Engineer: The site is a helical surface on a DUF721 domain-containing protein from Candidatus Cloacimonadota, where exposed hydrophobic side chains lie among acidic and basic ones. How does a nanobody cover the greasy parts while satisfying the charges?

Target, possibly one domain of the protein: MTIFRYPAKPMALTQISYYGKRLALRLGGERYRGYICLYQNWKDVVGDLLAQKSYPLRFQDGILYVAVQNNSWQQELLLHKEEIIFKCVRACQQEIRDLLFYIRS

Starting nanobody: DVQLVESGGGLVQAGGSLRLSCAASGFTFSTAVMYWGRQAPGKGREWVSGITPPINYTAYASSVKGRFTISRDNAKNTLYLQMNNLKPEDTALYYCVKETRENGVPGYSSETLDYWGQGTQVTVSS

Here is the predicted structure of the unmutated complex.
Amino acid sequence: MTIFRYPAKPMALTQISYYGKRLALRLGGERYRGYICLYQNWKDVVGDLLAQKSYPLRFQDGILYVAVQNNSWQQELLLHKEEIIFKCVRACQQEIRDLLFYIRS
Amino acid sequence: DVQLVESGGGLVQAGGSLRLSCAASGFTFSTAVMYWGRQAPGKGREWVSGITPPINYTAYASSVKGRFTISRDNAKNTLYLQMNNLKPEDTALYYCVKETRENGVPGYSSETLDYWGQGTQVTVSS
């Protein structure tokens, strides 16, 4: 089981406070399962080439965060953003509000 | 054999509306992932709108969101695209597409096996 890591600056997993100690593991696990499905199906969603140039970082509050090699590949992914979201929902039955990209040089 | 037959295209003035239909056969329609694609003159194919069971999630390209509505009628094995407030840039050959599993973004996967109809022409005059 992959352990979720906080980003360098605090981004709220404020949602831990919503669940209480007894429920936190189950609810955090369900959100983490959504990320795992998206990560495992990323190649099927974007195709072999774009999967070599990008990968899901995390999935939080309906937003999928994606690492991308450079600006050129980011623009290619942005051109297909709505289609990528559609295919993620098809693959994982997971509501996705937005897709955000981080360059990883 | 998978068959997809589009209809409802035509010539319309800007601001007008058209409804496209796609009669489907040769597969279980109610469980199929379907979308509309289009190809403008001298351009590559563009994904327009999709609908996926079982939750019937719908999605739209940014250029058509708020103007186009995808829907399906499982009793008639028919996919629809309602196009409102049409613009000259919507001029294209419109295709009904049955998605196969494991497709990537067009042009980036060598394993794309989607089934495409022959298309219906939509021409929007200014």
């Amino acid at each position: 089981m992959t352990i979720f890591r906080y980003p360098a600056k605090p981004m709220a997993l404020t949602q831990i406070s919503y669940y209480g100690k007894r429920l936190a593991l189950r609810l955090g696990g369900e959100r983490y399962r959504g990320y795992i499905c998206l990560y495992q199906n990323w190649k099927d969603v974007v195709g072999d080439l774009l999967a070599q140039k990008s990968y899901p970082l995390r999935f939080q509050d309906g937003i999928l965060y994606v690492a991308v090699q450079n600006n050129s590949w980011q623009q290619e992914l942005l051109l297909h953003k709505e289609e990528i979201i559609f295919k993620c929902v098809r693959a994982c039955q997971q509501e996705i509000r937005d897709l955000l990209f981080y360059i990883r040089s | 054999d998978v068959q997809l037959v589009e209809s409802g295209g035509g010539l319309v003035q800007a601001g007008g509306s058209l409804r496209l239909s796609c009669a489907a056969s040769g597969f279980t329609f109610s469980t199929a992932v379907m979308y509309w694609g289009r190809q403008a003159p001298g351009k590559g194919r563009e994904w327009v709108s999709g609908i996926t069971p079982p939750i019937n999630y719908t999605a739209y390209a940014s250029s058509v969101k708020g103007r186009f509505t995808i829907s399906r009628d499982n009793a008639k094995n028919t996919l629809y695209l309602q196009m409102n407030n049409l613009k000259p840039e919507d001029t294209a050959l419109y295709y009904c597409v049955k998605e196969t599993r494991e497709n990537g973004v067009p042009g980036y996967s060598s394993e794309t096996l989607d089934y495409w109809g022959q298309g219906t022409q939509v021409t929007v005059s200014s």

Analyst: All the structures and outcomes here are computed predictions, and none comes from an experiment. Numbering runs sequentially along each chain, without an antibody scheme. At the start, the binder's V33, W47, T52, Y57 and A59 surround the target's F86. Binder K65 forms a salt bridge with target E82, and binder E99 with target R90, while the CDR3 loop reaches toward target V46, H80 and K87.

Engineer: What do P53T and Y57F do in the binder's CDR2?

Analyst: They are predicted to stabilize the complex. P53 only grazes target Q93, whereas T53 makes a backbone hydrogen bond to it. Binder I55 adds another, and both P54 and I55 settle against Q93. Position 57 keeps target V89 and trades F86 for I85. Replacing proline may free the backbone to meet the glutamine. Both substitutions carry forward.

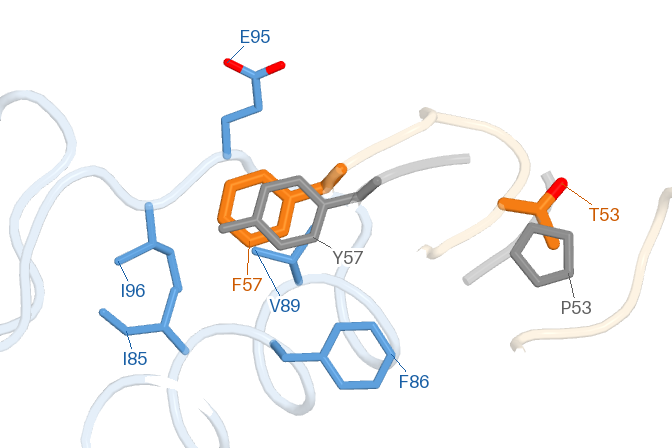
Y57F and P53T near target I85, F86, V89, E95 and I96, with old side chains gray, new ones orange and target residues blue. In every panel, a dashed line is a polar contact in that particular model; only those that persist from model to model count as bonds in the text.

Engineer: And E99D with R101E, in CDR3?

Analyst: This mutant scores above the best design so far, so both stay. The shorter D99 preserves the salt bridge to target R90, and E101 lies against that arginine, where R101 has no lasting contact. Removing a positive charge near R90 plausibly helps, though the two effects are not separated.

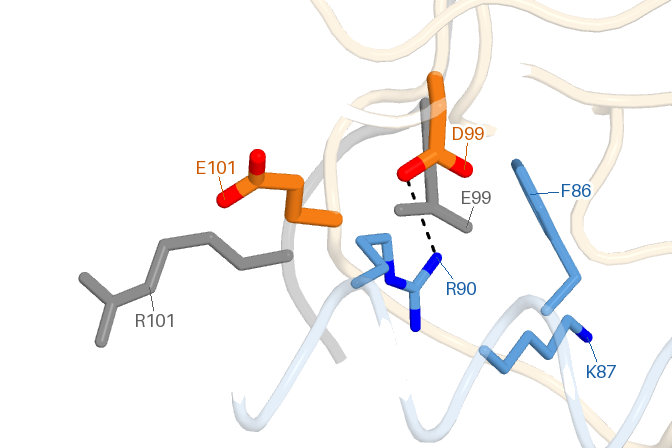
E99D and R101E beside target F86, K87 and R90.

Engineer: What about P54S in CDR2?

Analyst: It is expected to hurt badly. P54 rests against target Q93, but serine hardly reaches it. Binder T53 and I55 lose their backbone hydrogen bonds to Q93, and T52 leaves target R90. F57 picks up target F86, evidently too little compensation. The proline ring probably holds this turn in shape.

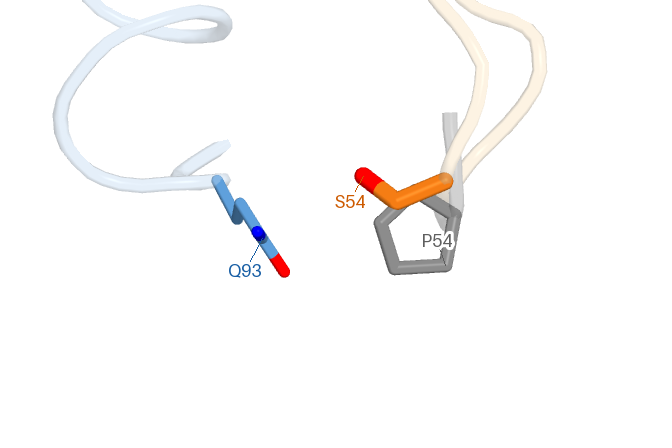
P54S with target Q93.

Engineer: How do G50M and F57L fare, both in CDR2?

Analyst: They score far below the best design so far, and the mutant has no reliable placement on the target. G50 sits at the edge of target F86, where methionine may not fit. Leucine also removes the ring that covers target I85, V89 and E95. Either could be responsible.

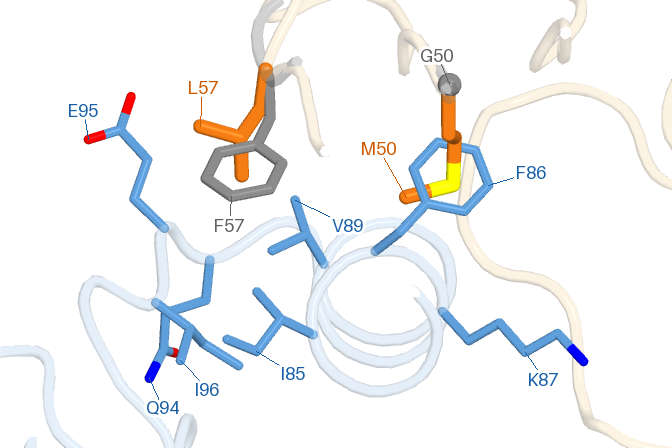
F57L and G50M overlaid on the earlier pose, near target I85, F86, V89 and E95.

Engineer: Suppose we pair T53V in CDR2 with P106R in CDR3.

Analyst: The predicted stability is about the same, so neither is adopted. V53 keeps the bond to target Q93, as a backbone interaction can. Arginine gives up proline's packing against target V45, V46, H80 and I84, merely brushing H80, and binder G104 loses its backbone hydrogen bond to target K87. Those CDR3 contacts may contribute little.

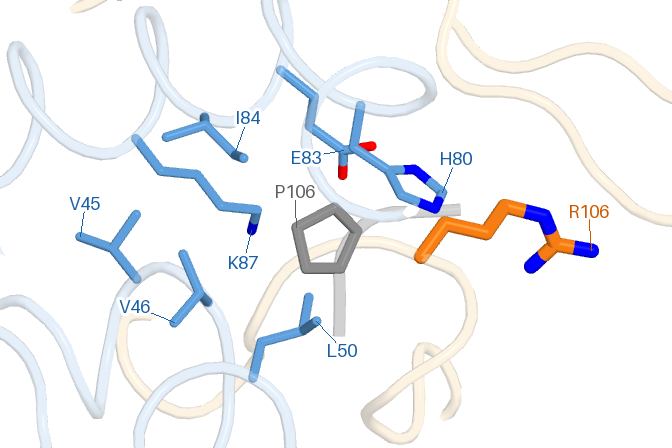
P106R among target V45, V46, L50, H80, E83, I84 and K87.

Engineer: What happens with F57E and E101T?

Analyst: The pair is predicted to destabilize the complex severely, leaving no dependable binding geometry. Glutamate would put a charge beside the target's hydrophobic I85 and V89 and its acidic E95, while threonine removes the acid next to target R90. Both are plausible costs, but I cannot apportion them.

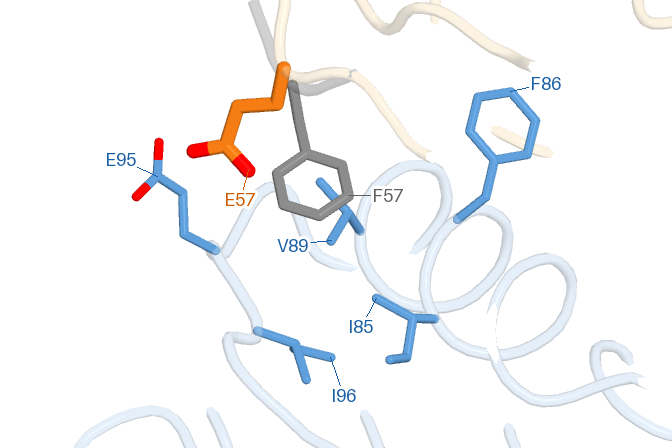
F57E overlaid on the earlier pose, near target I85, F86, V89, E95 and I96.

Engineer: Take T52A in CDR2 together with G104D in CDR3.

Analyst: That is expected to hurt greatly, and the new contacts are too uncertain to describe. T52 normally touches target F86 and R90, which alanine would cover less well. G104 bonds to target K87 through its backbone, and aspartate might restrict that loop conformation.

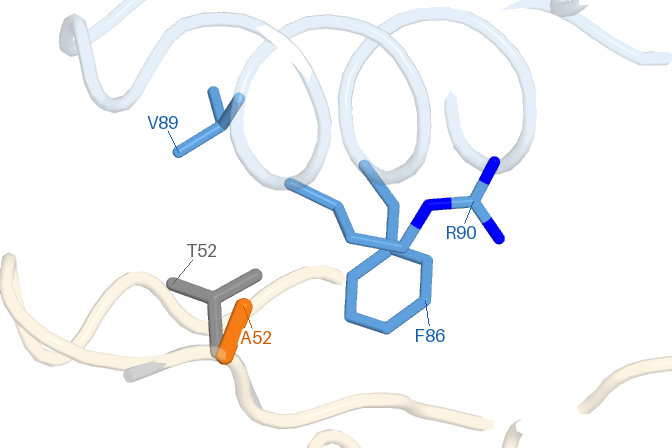
T52A overlaid on the earlier pose, beside target F86, V89 and R90.

Engineer: What if F57Y alone restores the starting tyrosine?

Analyst: It scores below the best design so far. Tyrosine retains target I85 and V89 and adds F86, but loses E95. The only chemical difference is a hydroxyl, which may be awkward to accommodate against this largely nonpolar patch. This isolates a preference for phenylalanine at binder position 57.

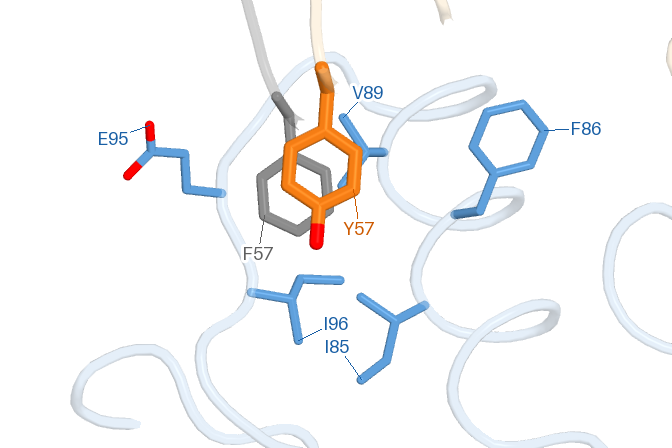
F57Y beside target I85, F86, V89, E95 and I96.

Engineer: How about T53V with N103Y in CDR3?

Analyst: The prediction is a less stable complex. V53 still bonds to target Q93. N103 hydrogen-bonds to target R90 and the backbone of D44, whereas tyrosine only leans on those residues. The binder repositions, parting G104 from target K87 and P106 from target V46 and H80. Since T53V also appears in a neutral mutant, N103Y is the likelier cause.

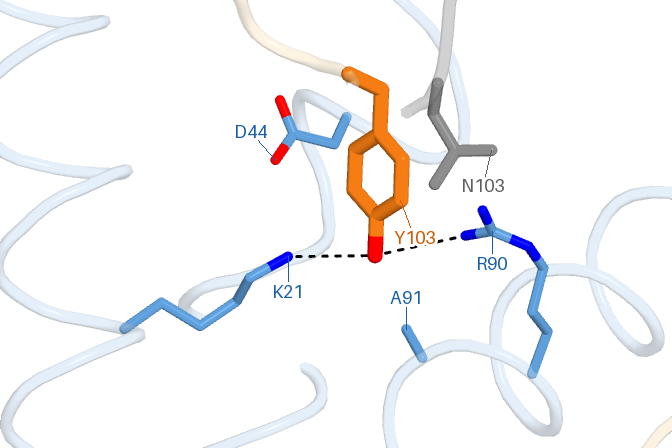
N103Y with the old binder overlaid on the new pose, near target K21, D44, R90 and A91.

Engineer: And Y35F in CDR1 with Y108S in CDR3?

Analyst: Together they are expected to hurt. The tyrosines only skim the target, Y35 at F86 and Y108 at E76, and neither replacement holds a contact. The binder moves, and its CDR3 loses target K87, H80 and I84. Such light direct contacts explain little, so an effect on loop support is possible.

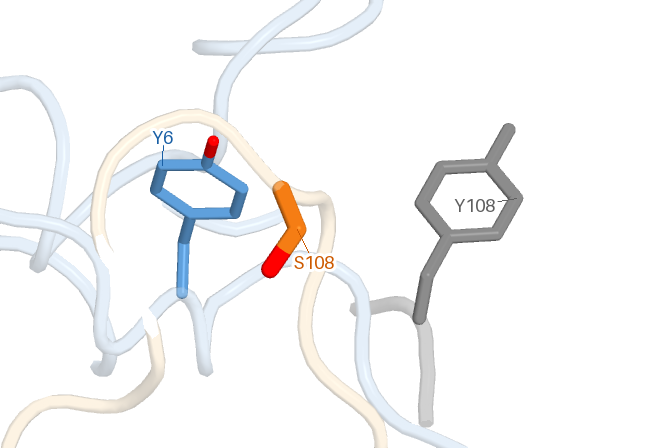
Y108S with the old binder overlaid on the new pose, showing target Y6.

Engineer: What does T52A do by itself?

Analyst: It scores far below the best design so far. Alanine keeps target F86 but loses R90, and binder I55 loses both its packing and its hydrogen bond with target Q93. New contacts from binder F57 to target F86 and binder V105 to target V46 do not compensate. Threonine appears to brace CDR2, and its loss could account for the earlier result with G104D.

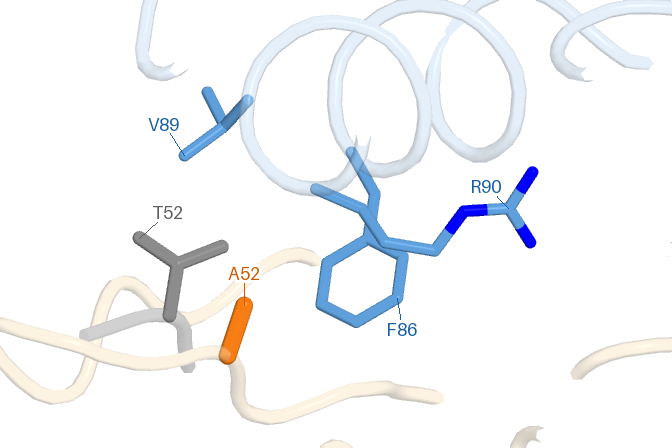
T52A beside target F86, V89 and R90.

Engineer: Consider G104L and G107P, both in CDR3.

Analyst: They are predicted to destabilize the complex. The glycines make backbone hydrogen bonds, G104 to target K87 and G107 to target E83, and both disappear. Leucine just brushes target D44, proline makes no persistent contact, and binder P106 leaves target H80 and I84 as the binder resettles. Both substitutions restrict the backbone, which may disfavor this loop shape.

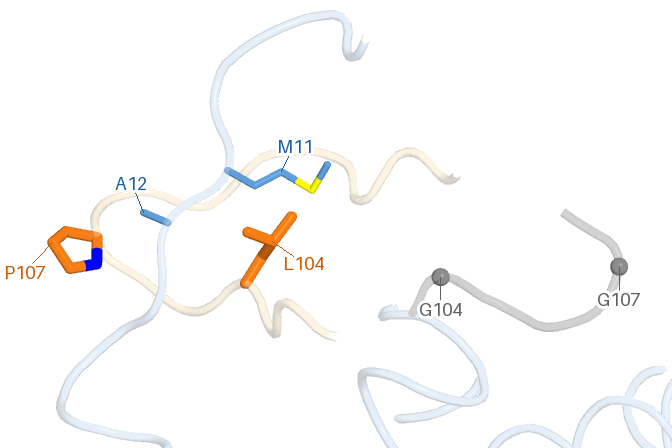
G104L and G107P with the old binder overlaid on the new pose, showing target M11 and A12.

Engineer: What about V105T in the same loop?

Analyst: It scores level with the best design so far and is not kept. Valine has only glancing contact with target V46, G47 and K87, and the similarly sized threonine has none that lasts. There seems to be little to lose here.

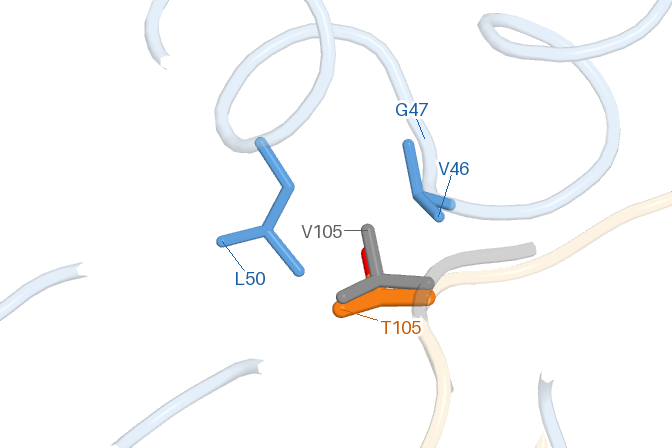
V105T near target V46, G47 and L50.

Engineer: And G50V alone, in CDR2?

Analyst: A large destabilization is predicted, with no trustworthy arrangement of the two proteins. Glycine makes only slight contact with target F86, so its value is probably the room it leaves for that ring. A branched side chain could crowd the space or distort the binder.

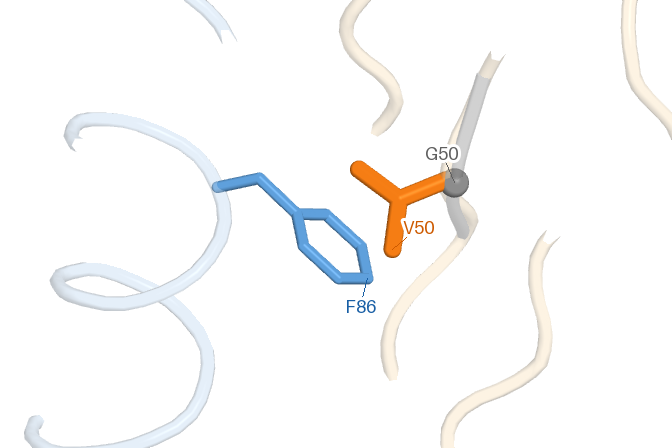
G50V overlaid on the earlier pose, beside target F86.

Engineer: What comes of G50W with F57W?

Analyst: This mutant falls far below the best design so far in score, and its placement is unresolved. Tryptophan at 50 would crowd target F86, consistent with the valine and methionine mutants. That leaves it unclear whether the larger ring at 57 could suit target I85, V89 and E95.

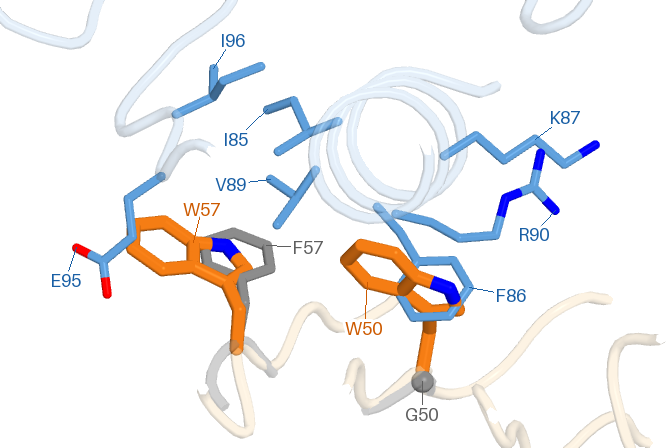
F57W and G50W overlaid on the earlier pose, near target I85, F86, V89 and E95.

Engineer: How does M34G in CDR1 go with G104Y?

Analyst: The combination is expected to hurt. Position 34 stays marginal to target F86. Y104 lies against target K43 and D44 in place of glycine's bond to K87, and the binder shifts, pulling P106 from target V46, H80 and I84. Methionine at 34 usually fills a nanobody's core, so its removal may matter too.

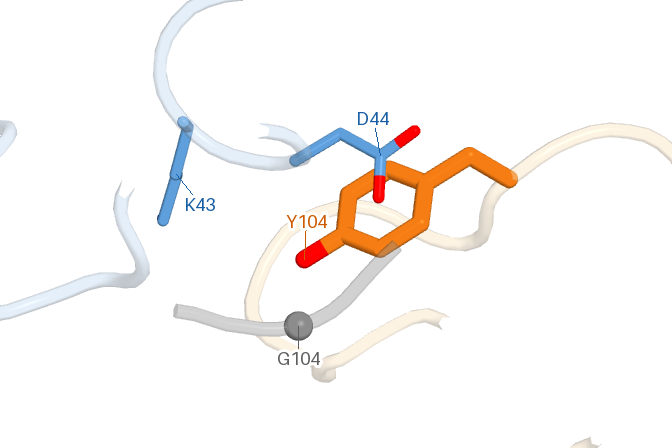
G104Y with the old binder overlaid on the new pose, near target K43 and D44.

Engineer: What does E101Y do in CDR3?

Analyst: It is predicted to stabilize the complex, and it carries forward. Glutamate touches only target R90. Tyrosine keeps that contact, extends to A91 and hydrogen-bonds to D44, so its ring and hydroxyl both seem useful. The binder adopts a different orientation, giving up G104's bond to target K87 and P106's contacts with target V46 and H80. Losing those cannot by itself explain the poorer mutants.

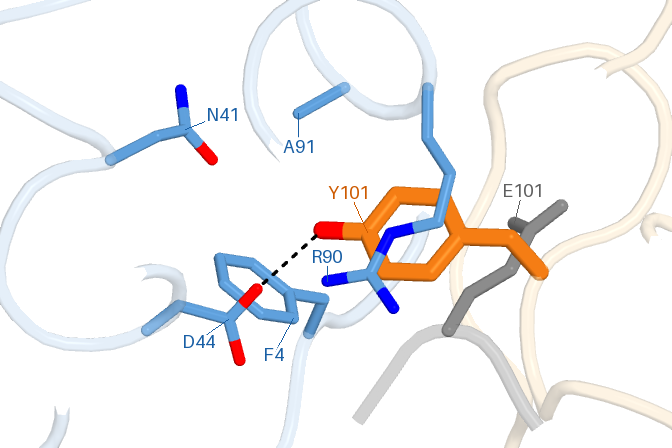
E101Y with the old binder overlaid on the new pose, near target F4, N41, D44, R90 and A91.

Engineer: And Y108D, further along that loop?

Analyst: It is expected neither to help nor to hurt appreciably, so tyrosine stays. Neither side chain holds onto the target in this orientation, which probably explains why such a large chemical change is tolerated.

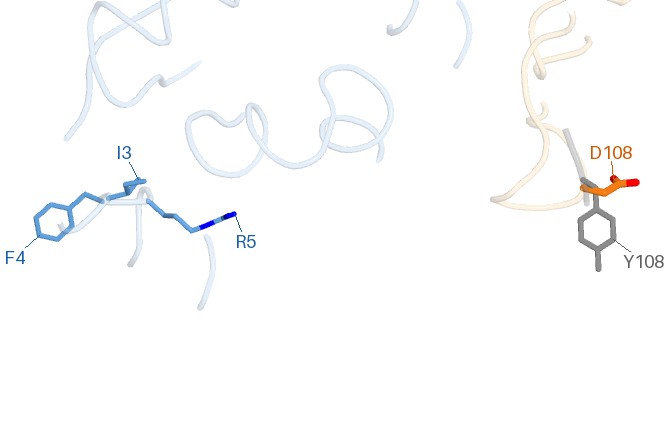
Y108D with target I3, F4 and R5.

Engineer: What about M34F in CDR1 with P106I in CDR3?

Analyst: They score below the best design so far. Position 34 again only grazes target F86, and isoleucine brushes target N41 where proline has no stable contact. The binder moves and Y101 loses its hydrogen bond to target D44, a plausible cost that I cannot assign to either substitution.

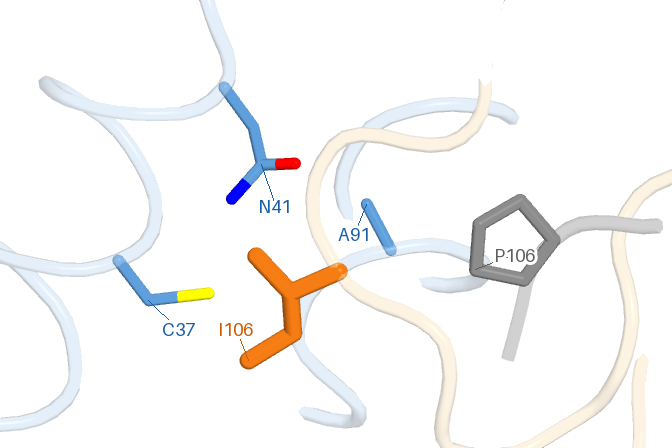
P106I with the old binder overlaid on the new pose, near target C37, N41 and A91.

Engineer: Which design comes out best overall?

Analyst: The one carrying P53T, Y57F, E99D and R101Y relative to the start. It scores far above the starting nanobody, and its interface is predicted with confidence.

Its sequence: DVQLVESGGGLVQAGGSLRLSCAASGFTFSTAVMYWGRQAPGKGREWVSGITTPINFTAYASSVKGRFTISRDNAKNTLYLQMNNLKPEDTALYYCVKDTYENGVPGYSSETLDYWGQGTQVTVSS

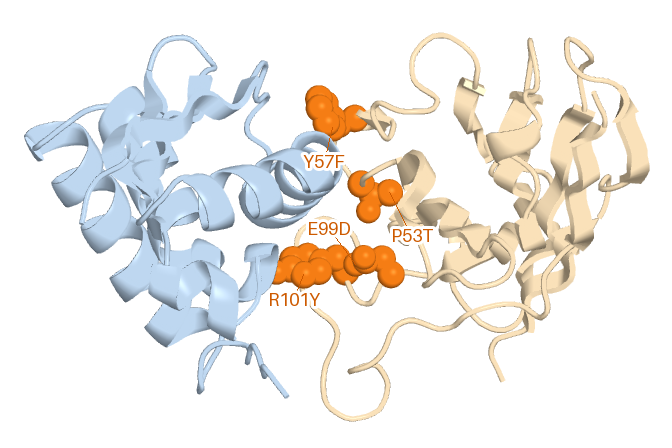
The whole final complex, with the target pale blue, the binder pale orange and side chains that differ from the start as orange spheres.

Engineer: So what does this target want from a binder?

Analyst: The predictions favor enclosing target F86 with binder V33, W47, T52 and A59, with glycine at 50 apparently leaving room. They favor phenylalanine at 57 over target I85 and V89, and a CDR2 turn, supported by T52 and P54, that presents the backbone of 53 and 55 to target Q93. The target's charges find partners too: binder K65 for E82, binder D99 for R90, and tyrosine at 101 to cover R90 and A91 while bonding to D44.

They disfavor bulk at binder position 50, alanine at 52, serine at 54 and tyrosine at 57. Replacing N103 or G104 also looks risky, although that evidence comes only from paired substitutions. Positions 105 and 108 appear more tolerant, with no predicted gain from the changes tried.